# Exploring substitutions in a minibinder for an NAD(P)-binding domain

The target was an NAD(P)-binding domain-containing protein from Actinomycetes, possibly a single domain of it: MAILVTGATGNVGRNVVRQLVEDGAEVRALTRSPRPAGFPEVVRVVAGDLMQPESLADALEGVDRMYLFPVAETAWEVVPLAQQAGVRRIVVLSSGAVTTGFDSDFHSPVERAVEESGLEWTHVRPGETRPGTVPPTTLDRTPVESAIPKSGSAETTPP

The starting binder had 83 residues: QRILTEEELKSGKALNYLEIVQNPENRERFYRAFPRPEGESEGDYGVGSPRFFERFFEFNPDSPAAQSFLRELLRELLEPPPQ

Structure prediction before any mutation:
């Protein structure tokens, strides 16, 4: 099953594609341009636009994990389409502005759509409060992990 | 709160994204330093938007911060979904 990378020509997305390929993943890149330069031949490039949810059907076929560039305007249409196509995990490029309360509905609607989808999800929220770092790297892990811990208990009394 | 100069904003280095997003004076100074092209929306280029982040905080992929960020993101993508 493939990993779909949206926003694949952006600064973050192109590095995600490159490193997923280096790790041997089956990568599909969503682009608005029909034939963008710069992707390895092993990457399947599919034309589509997050602003046009109806354009995504081919891109979503056979995808089980998705990197989602945040488009608030269509998130409530795109996320259900991904779920219906068989996507099981979505990793959202979100923002630290959601955590601080300064997000002007740029990222929060995408987070809500994904949280309400029933899928596994992770919100990646770049944005450090420390001056002098570029780019700030703070990831907020989902408050929800897989609920099934692996346990094979051997109890030991600590010293 | 620290007020950023227009020179600091135009350099594109050593800026904390949230210092711009959460401070109205810094937001106003940003728009003076980087006027949006006519016809482009705040949703595409406004302070705090996804494009603002990617435009203003380009990755240096060799930096420790970028490596840490990508490592976390990739771990989440490469982890198999549960049964």
């Amino acid at each position: 099953m493939a990993i779909l990378v949206t926003g694949a020509t952006g600064n973050v997305g192109r590095n995600v594609v490159r490193q997923l390929v280096e790790d041997g993943a089956e990568v599909r890149a969503l682009t608005r341009s029909p034939r963008p330069a710069g992707f390895p031949e092993v990457v399947r490039v599919v034309a589509g636009d997050l602003m046009q949810p109806e354009s995504l059907a081919d891109a979503l076929e056979g995808v089980d994990r998705m990197y989602l560039f945040p488009v608030a305007e269509t998130a409530w249409e795109v996320v259900p389409l991904a779920q219906q196509a068989g996507v099981r995990r979505i990793v959202v490029l979100s923002s630290g502005a959601v955590t601080t309360g300064f997000d002007s509905d740029f990222h929060s609607p995408v987070e809500r759509a994904v949280e309400e989808s029933g899928l596994e999800w992770t919100h990646v929220r770049p944005g450090e409060t420390r001056p002098g770092t570029v780019p700030p790297t703070t990831l907020d892990r989902t408050p929800v992990e897989s609920a099934i811990p692996k346990s094979g208990s051997a109890e030991t009394t600590p010293p | 709160q620290r007020i950023l100069t227009e020179e600091e904003l135009k350099s594109g280095k050593a800026l904390n994204y949230l210092e711009i997003v959460q401070n109205p004076e810094n937001r106003e100074r940003f728009y003076r330093a980087f006027p949006r092209p006519e016809g482009e929306s705040e949703g595409d280029y406004g302070v705090g938007s996804p494009r603002f982040f990617e435009r203003f905080f380009e990755f240096n992929p060799d930096s420790p911060a970028a490596q840490s960020f990508l490592r976390e993101l990739l771990r989440e993508l490469l982890e198999p979904p549960p049964q």

The site ran from a nonpolar surface around the target's Val16, Leu20, Tyr67 and Val91, bordered by Arg65, Arg88 and Glu120, to loops carrying Asn11, Phe69, Phe102 and Phe106. The binder's last helix lay on that surface, while its second and fourth helices met the loops.

All structures and binding effects here came from prediction, and none was measured at the bench. Each mutant was built on and compared with the reference, the best design so far.

## N16F/L18W

N16F/L18W was predicted to be harmless, with no clear gain. The binder's Asn16 had rested on the target's Glu128, whereas Phe16 found no stable partner. Trp18 reached the target's Thr100, Glu128 and Thr129, where leucine had made only glancing contact. Gain and loss may have canceled, and the starting design remained the reference.

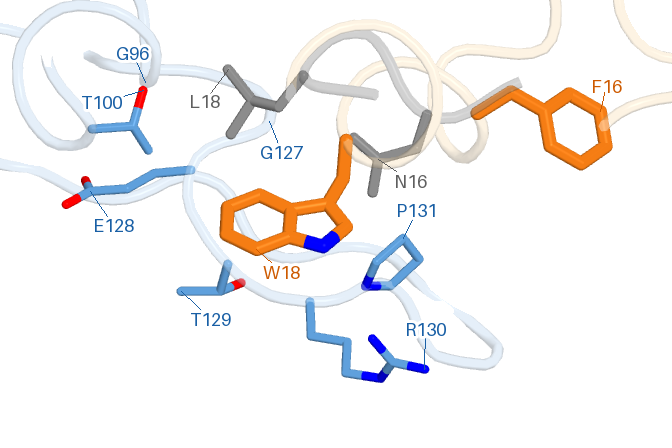
N16F/L18W near the target's Thr100, Glu128 and Thr129, with old side chains gray, new ones orange and target residues blue. In every panel, a dashed line is a polar contact in that particular model; the discussion ignores those that don't recur across predictions.

## E58D/A66Y

The E58D/A66Y mutant ranked about level with the reference. The binder's new Tyr66 hydrogen-bonded to the target's Asn15, while Asp58 gave up the faint contacts glutamate had made. Nearby, the binder's Pro50 and Glu54 lost some packing, perhaps offsetting the new bond. Neither substitution was kept.

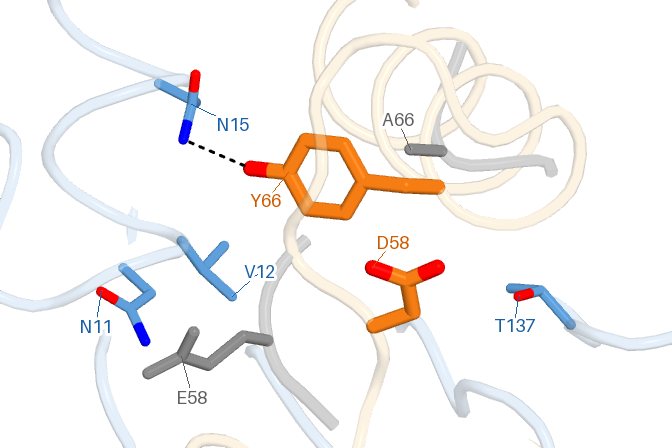
E58D/A66Y beside the target's Asn11, Val12 and Asn15.

## Q22M/E76R

Q22M/E76R was computed to be favorable and became the reference. The binder's Met22 kept glutamine's contact with the target's Phe102 and added Thr100, a plausible fit for a flexible, nonpolar side chain.

The charge reversal at binder position 76 traded a salt bridge with the target's Arg141 for bridges with Glu120 and Asp140. Arg76 still hydrogen-bonded to the target's Thr122, although it lay close to the like-charged Arg89. Either substitution could have supplied the gain.

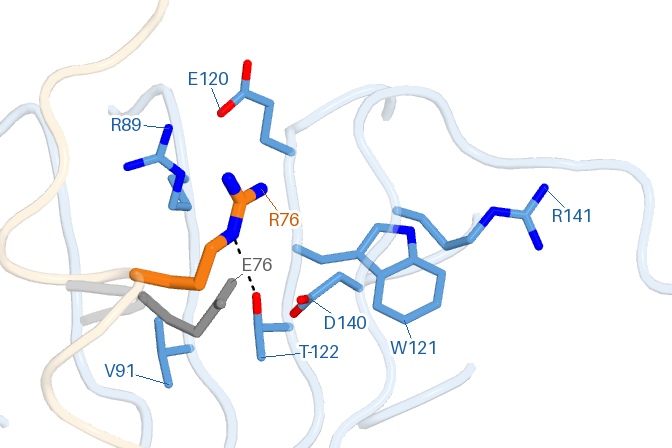
E76R among the target's Arg89, Glu120, Thr122, Asp140 and Arg141.

## L18T/G48M

With L18T/G48M, the design ranked worse. The binder's Leu18 had by now settled against the target's Gly96, Ala97 and Gly127. Threonine hydrogen-bonded to the target backbone at Gly127 and Glu128 but no longer reached Gly96 or Ala97. The binder's Met48 gained packing against the target's Phe102 and Phe106, so the lost nonpolar cover at position 18 was one possible cause. The pair was dropped.

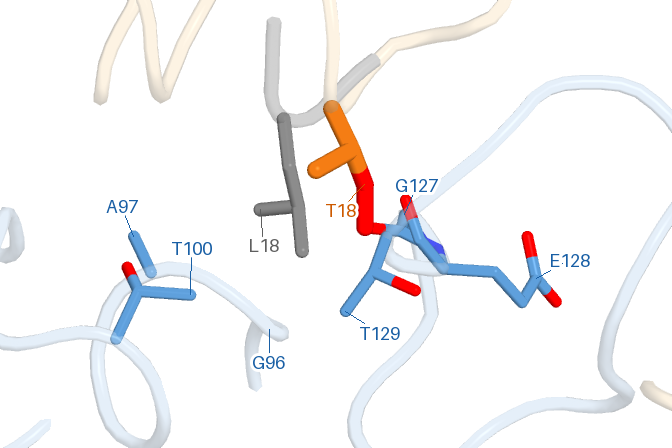
L18T next to the target's Gly96, Ala97, Gly127 and Glu128.

## G46P/L78M

G46P/L78M was predicted to be helpful, and both substitutions were carried forward. The binder's Pro46 leaned on the target's Phe106, where glycine had held no lasting contact, and may also have stiffened its loop. Met78 retained leucine's contacts with the target's Leu20, Asp23 and Arg65 and extended to Ala25.

The pose also shifted, pairing the backbone of the binder's Leu15 with the target's Ala147. The benefit could therefore have come partly from the new placement.

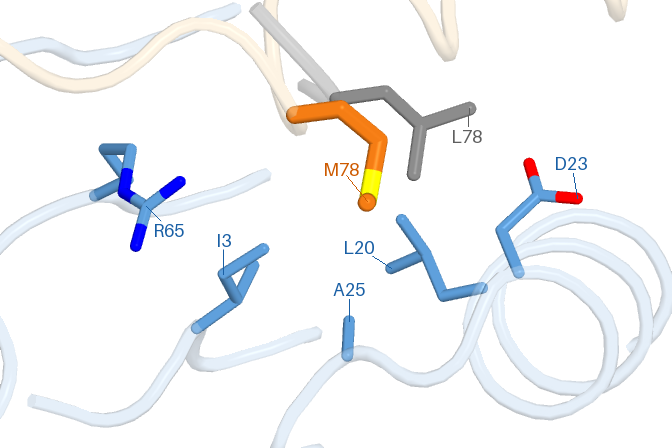
L78M with the target's Leu20, Asp23, Ala25 and Arg65.

## Y17F/L18N

The outcome for Y17F/L18N was computed to be unfavorable. The binder's Tyr17 had only grazed the target, and Phe17 made no stable contact. Asn18 abandoned leucine's packing on the target's Gly96, Ala97, Gly127 and Glu128, and the binder shifted. Together with the threonine and tryptophan mutants, this suggested that position 18 preferred nonpolar bulk. The reference stood.

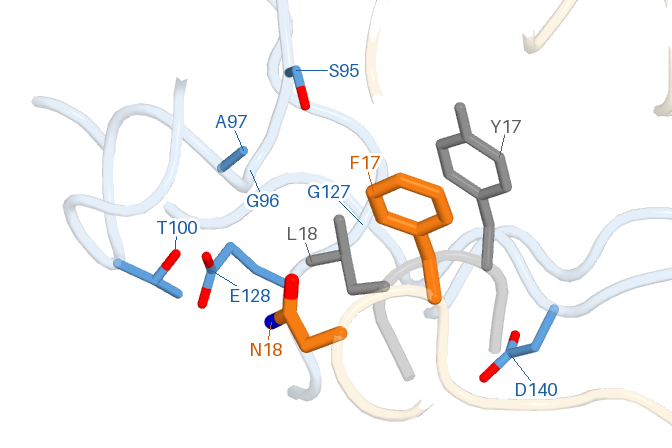
Y17F/L18N near the target's Gly96, Ala97, Thr100 and Gly127.

## F56Y/P82R

F56Y/P82R ranked better and took over as the reference. The binder's Tyr56 made the same backbone hydrogen bond to the target's Lys150 as phenylalanine had. Arg82 preserved proline's contacts with the target's Arg88 and Glu120 and added a backbone hydrogen bond involving Glu120. A positive side chain might suit that acidic neighbor, but no salt bridge appeared, and these small differences explained the gain only in part.

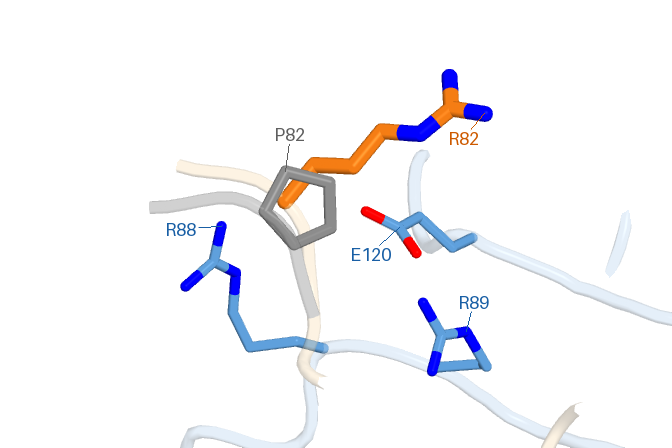
P82R alongside the target's Arg88, Arg89 and Glu120.

## E54Q/Y56E

E54Q/Y56E was predicted to be very harmful and was discarded. The binder's Glu54 had nestled against the target's Gly10, Asn11 and Phe69, accepting a hydrogen bond from the Asn11 backbone. Glutamine still bonded to that loop, but the pose moved, and both substituted positions lost their backbone bonds to the target's Lys150. Glu56 had no stable contact at all, so either substitution could have been responsible.

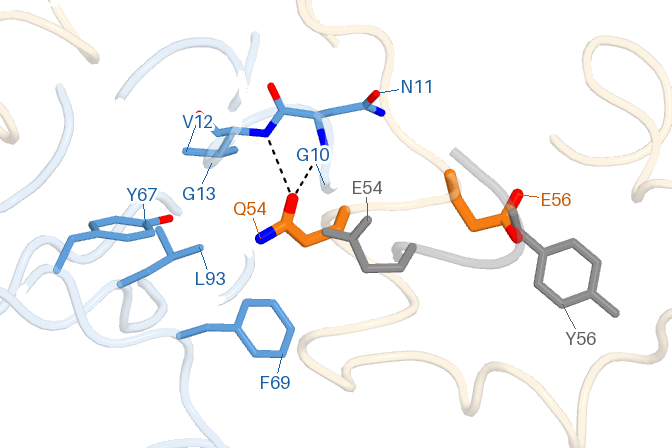
E54Q/Y56E by the target's Gly10, Asn11, Val12 and Phe69.

## E54K/E79D

The E54K/E79D mutant ranked far worse and was not retained. In a shifted pose, the binder's Lys54 merely brushed the target's Gly10, while Asp79 kept a backbone hydrogen bond with the target's Arg89 and added one with Arg65. Position 54 seemed the likelier cause: backbone NH groups suit a carboxylate, and lysine's charged tip cannot accept their hydrogen bonds.

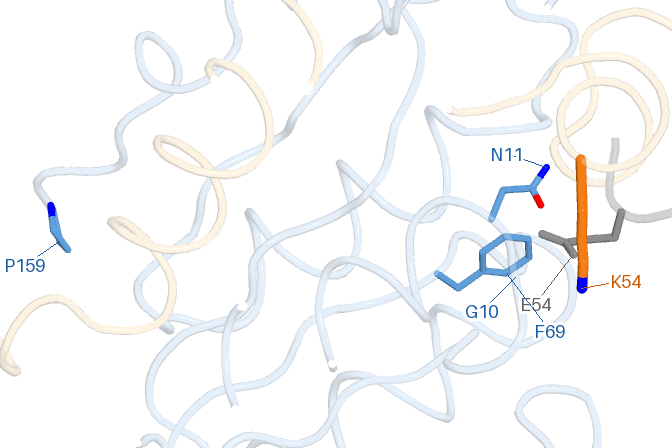
E54K near the target's Gly10, Asn11 and Phe69.

## Y17F/N60V

Y17F/N60V was computed to be strongly unfavorable, leaving the reference in place. Binder position 17 touched the target only lightly with either ring. Asn60, however, had paired backbone to backbone with the target's Ser146, and Val60 lost that bond as the pose moved. Branched valine may have disfavored the loop shape that asparagine allowed, although a cost from Y17F could not be excluded.

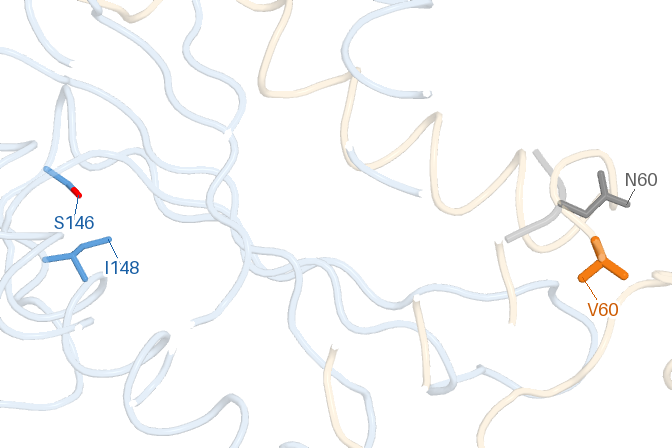
N60V beside the target's Ser146 and Ile148.

## L15V/L77Y

Combining L15V/L77Y gave a mutant that ranked much worse, and it was set aside. The binder's Leu77 had sat among the target's Ile3, Leu20, Tyr67 and Val91. Tyrosine, probably too large for that pocket, ended up on Thr122. Meanwhile, the binder's Val15 left the target's Ala147 and Pro149 for Thr129 and Pro131, so the shifted pose had given up anchors at both ends.

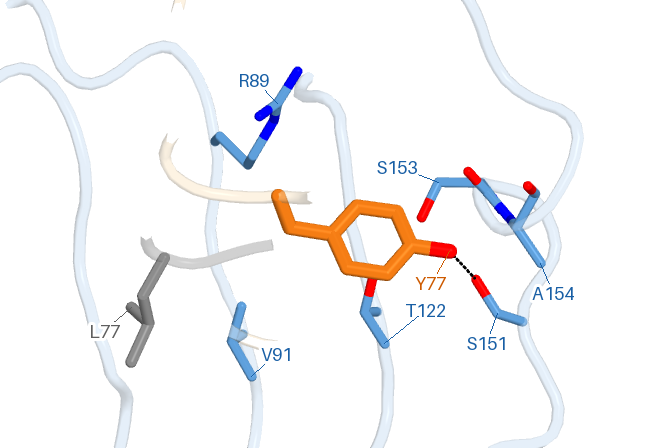
L77Y near the target's Arg89, Val91 and Thr122, with the old binder overlaid on the new pose.

## A66M/P81L

For A66M/P81L, the predicted effect was severely harmful. The binder's Met66 reached the target's Leu139, and Leu81 kept proline's contacts with the target's Asp64, Arg65 and Arg88 while adding Arg89. These local gains did not explain the result. The pose shifted and the binder's Phe53 and Glu54 lost packing on the target's Asn11, which may have mattered more. Both substitutions were dropped.

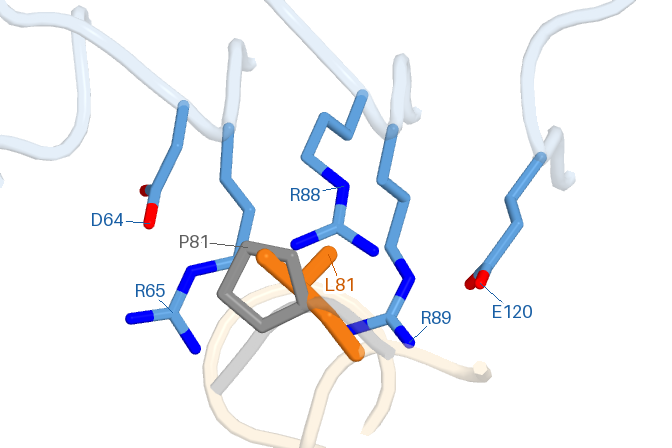
P81L against the target's Asp64, Arg65, Arg88 and Arg89.

## P46F/P50F

P46F/P50F ranked far below the reference, which stayed unchanged. The binder's Phe46 lost proline's contact with the target's Phe106. Pro50 had fitted among the target's Phe69, Pro70, Phe106 and His107, whereas phenylalanine touched only Phe69 and Leu93. The binder shifted, loosening its Leu18 and Met22 contacts, perhaps because the larger rings did not fit where the prolines had.

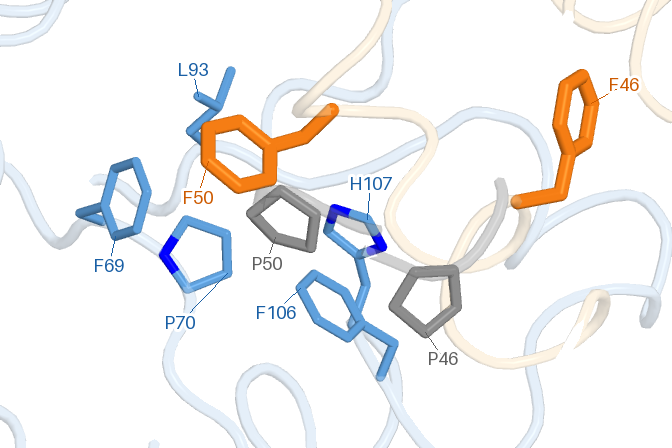
P46F/P50F around the target's Phe69, Pro70, Phe106 and His107.

## L15R/L77K

The computed effect of L15R/L77K was highly unfavorable, and the pair was rejected. The binder adopted a different pose, in which its Arg15 had no stable partner. Lys77 left the nonpolar pocket and lay against the target's like-charged Arg88. Burying a charge is costly, so this fitted the idea that the pocket needed a leucine-like side chain, though position 15 had again changed too.

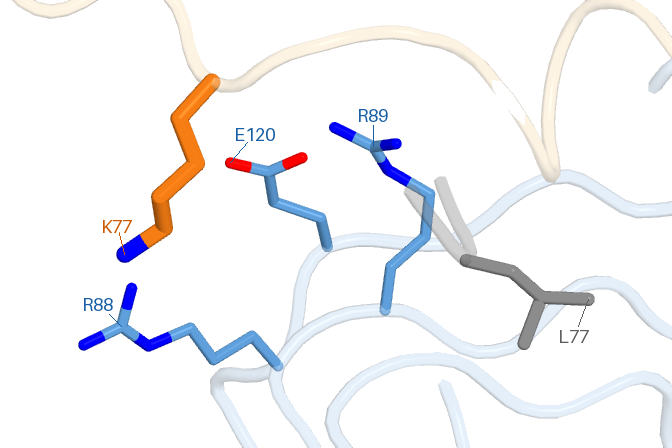
L77K near the target's Arg88, Arg89 and Glu120, with the old binder superimposed on the new pose.

## P50Y/E58L

P50Y/E58L was predicted to be very harmful and was not adopted. Of proline's partners, the binder's Tyr50 kept only the target's Phe69, again suggesting too little room for an aromatic ring. Glu58 had paired with the backbone of the target's Ile148 and rested on Lys150, but Leu58 moved to Asn11 as the pose shifted. Aspartate had been tolerated here in the starting design, which lacked that pairing.

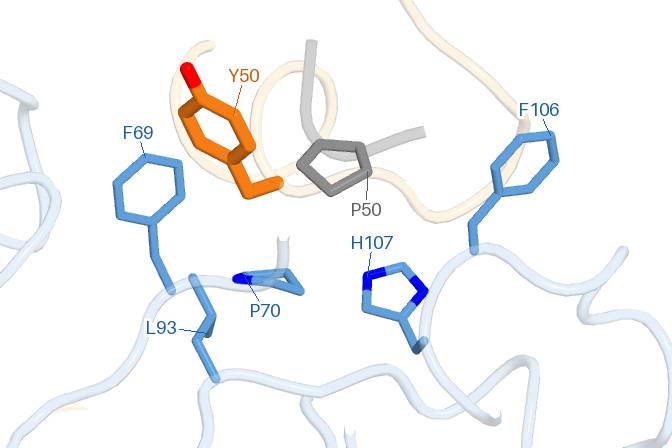
P50Y with the target's Phe69, Pro70, Phe106 and His107.

## The final design

The best design carried Q22M/G46P/F56Y/E76R/L78M/P82R. It ranked far better than the start and had a confidently predicted interface: QRILTEEELKSGKALNYLEIVMNPENRERFYRAFPRPEGESEGDYPVGSPRFFERYFEFNPDSPAAQSFLRELLRRLMEPPRQ

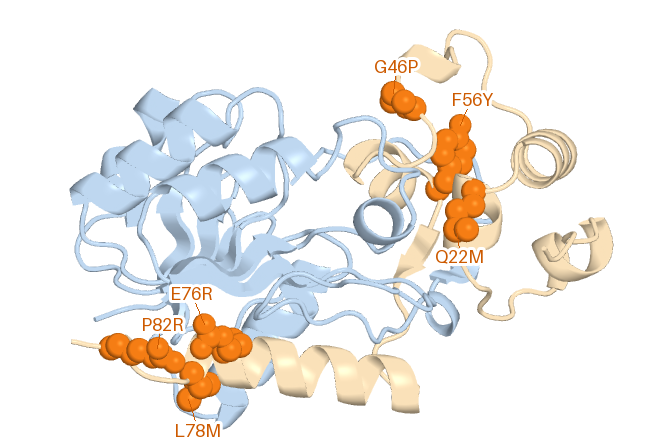
The final complex, with the target pale blue, the binder pale orange and side chains that differ from the start as orange spheres.

## What this target wants from a binder

Because substitutions came in pairs, preferences at single positions remained inferences. The predictions favored a nonpolar face on the binder's last helix, with Phe69, Leu73, Leu74, Leu77 and Met78 covering the target's surface around Val12, Val16, Leu20, Tyr67 and Val91. Arginines at binder positions 76 and 82 suited the polar rim, although the salt bridges of Arg76 were absent from the final model.

At the loops, the predictions favored compact prolines at binder positions 46 and 50 near the target's Phe106, glutamate at 54 against the target's Asn11 backbone, and nonpolar side chains at 18 and 22 near the target's Ala97 and Phe102. The binder's Leu15, Tyr56, Glu58 and Asn60 added backbone pairing along the target's Ser146 to Lys150.

The predictions argued against small polar residues at binder position 18, aromatics at 50, glutamine or lysine at 54, and tyrosine or lysine at 77. They also favored preserving that backbone pairing, since new local contacts did not rescue mutants that lost it.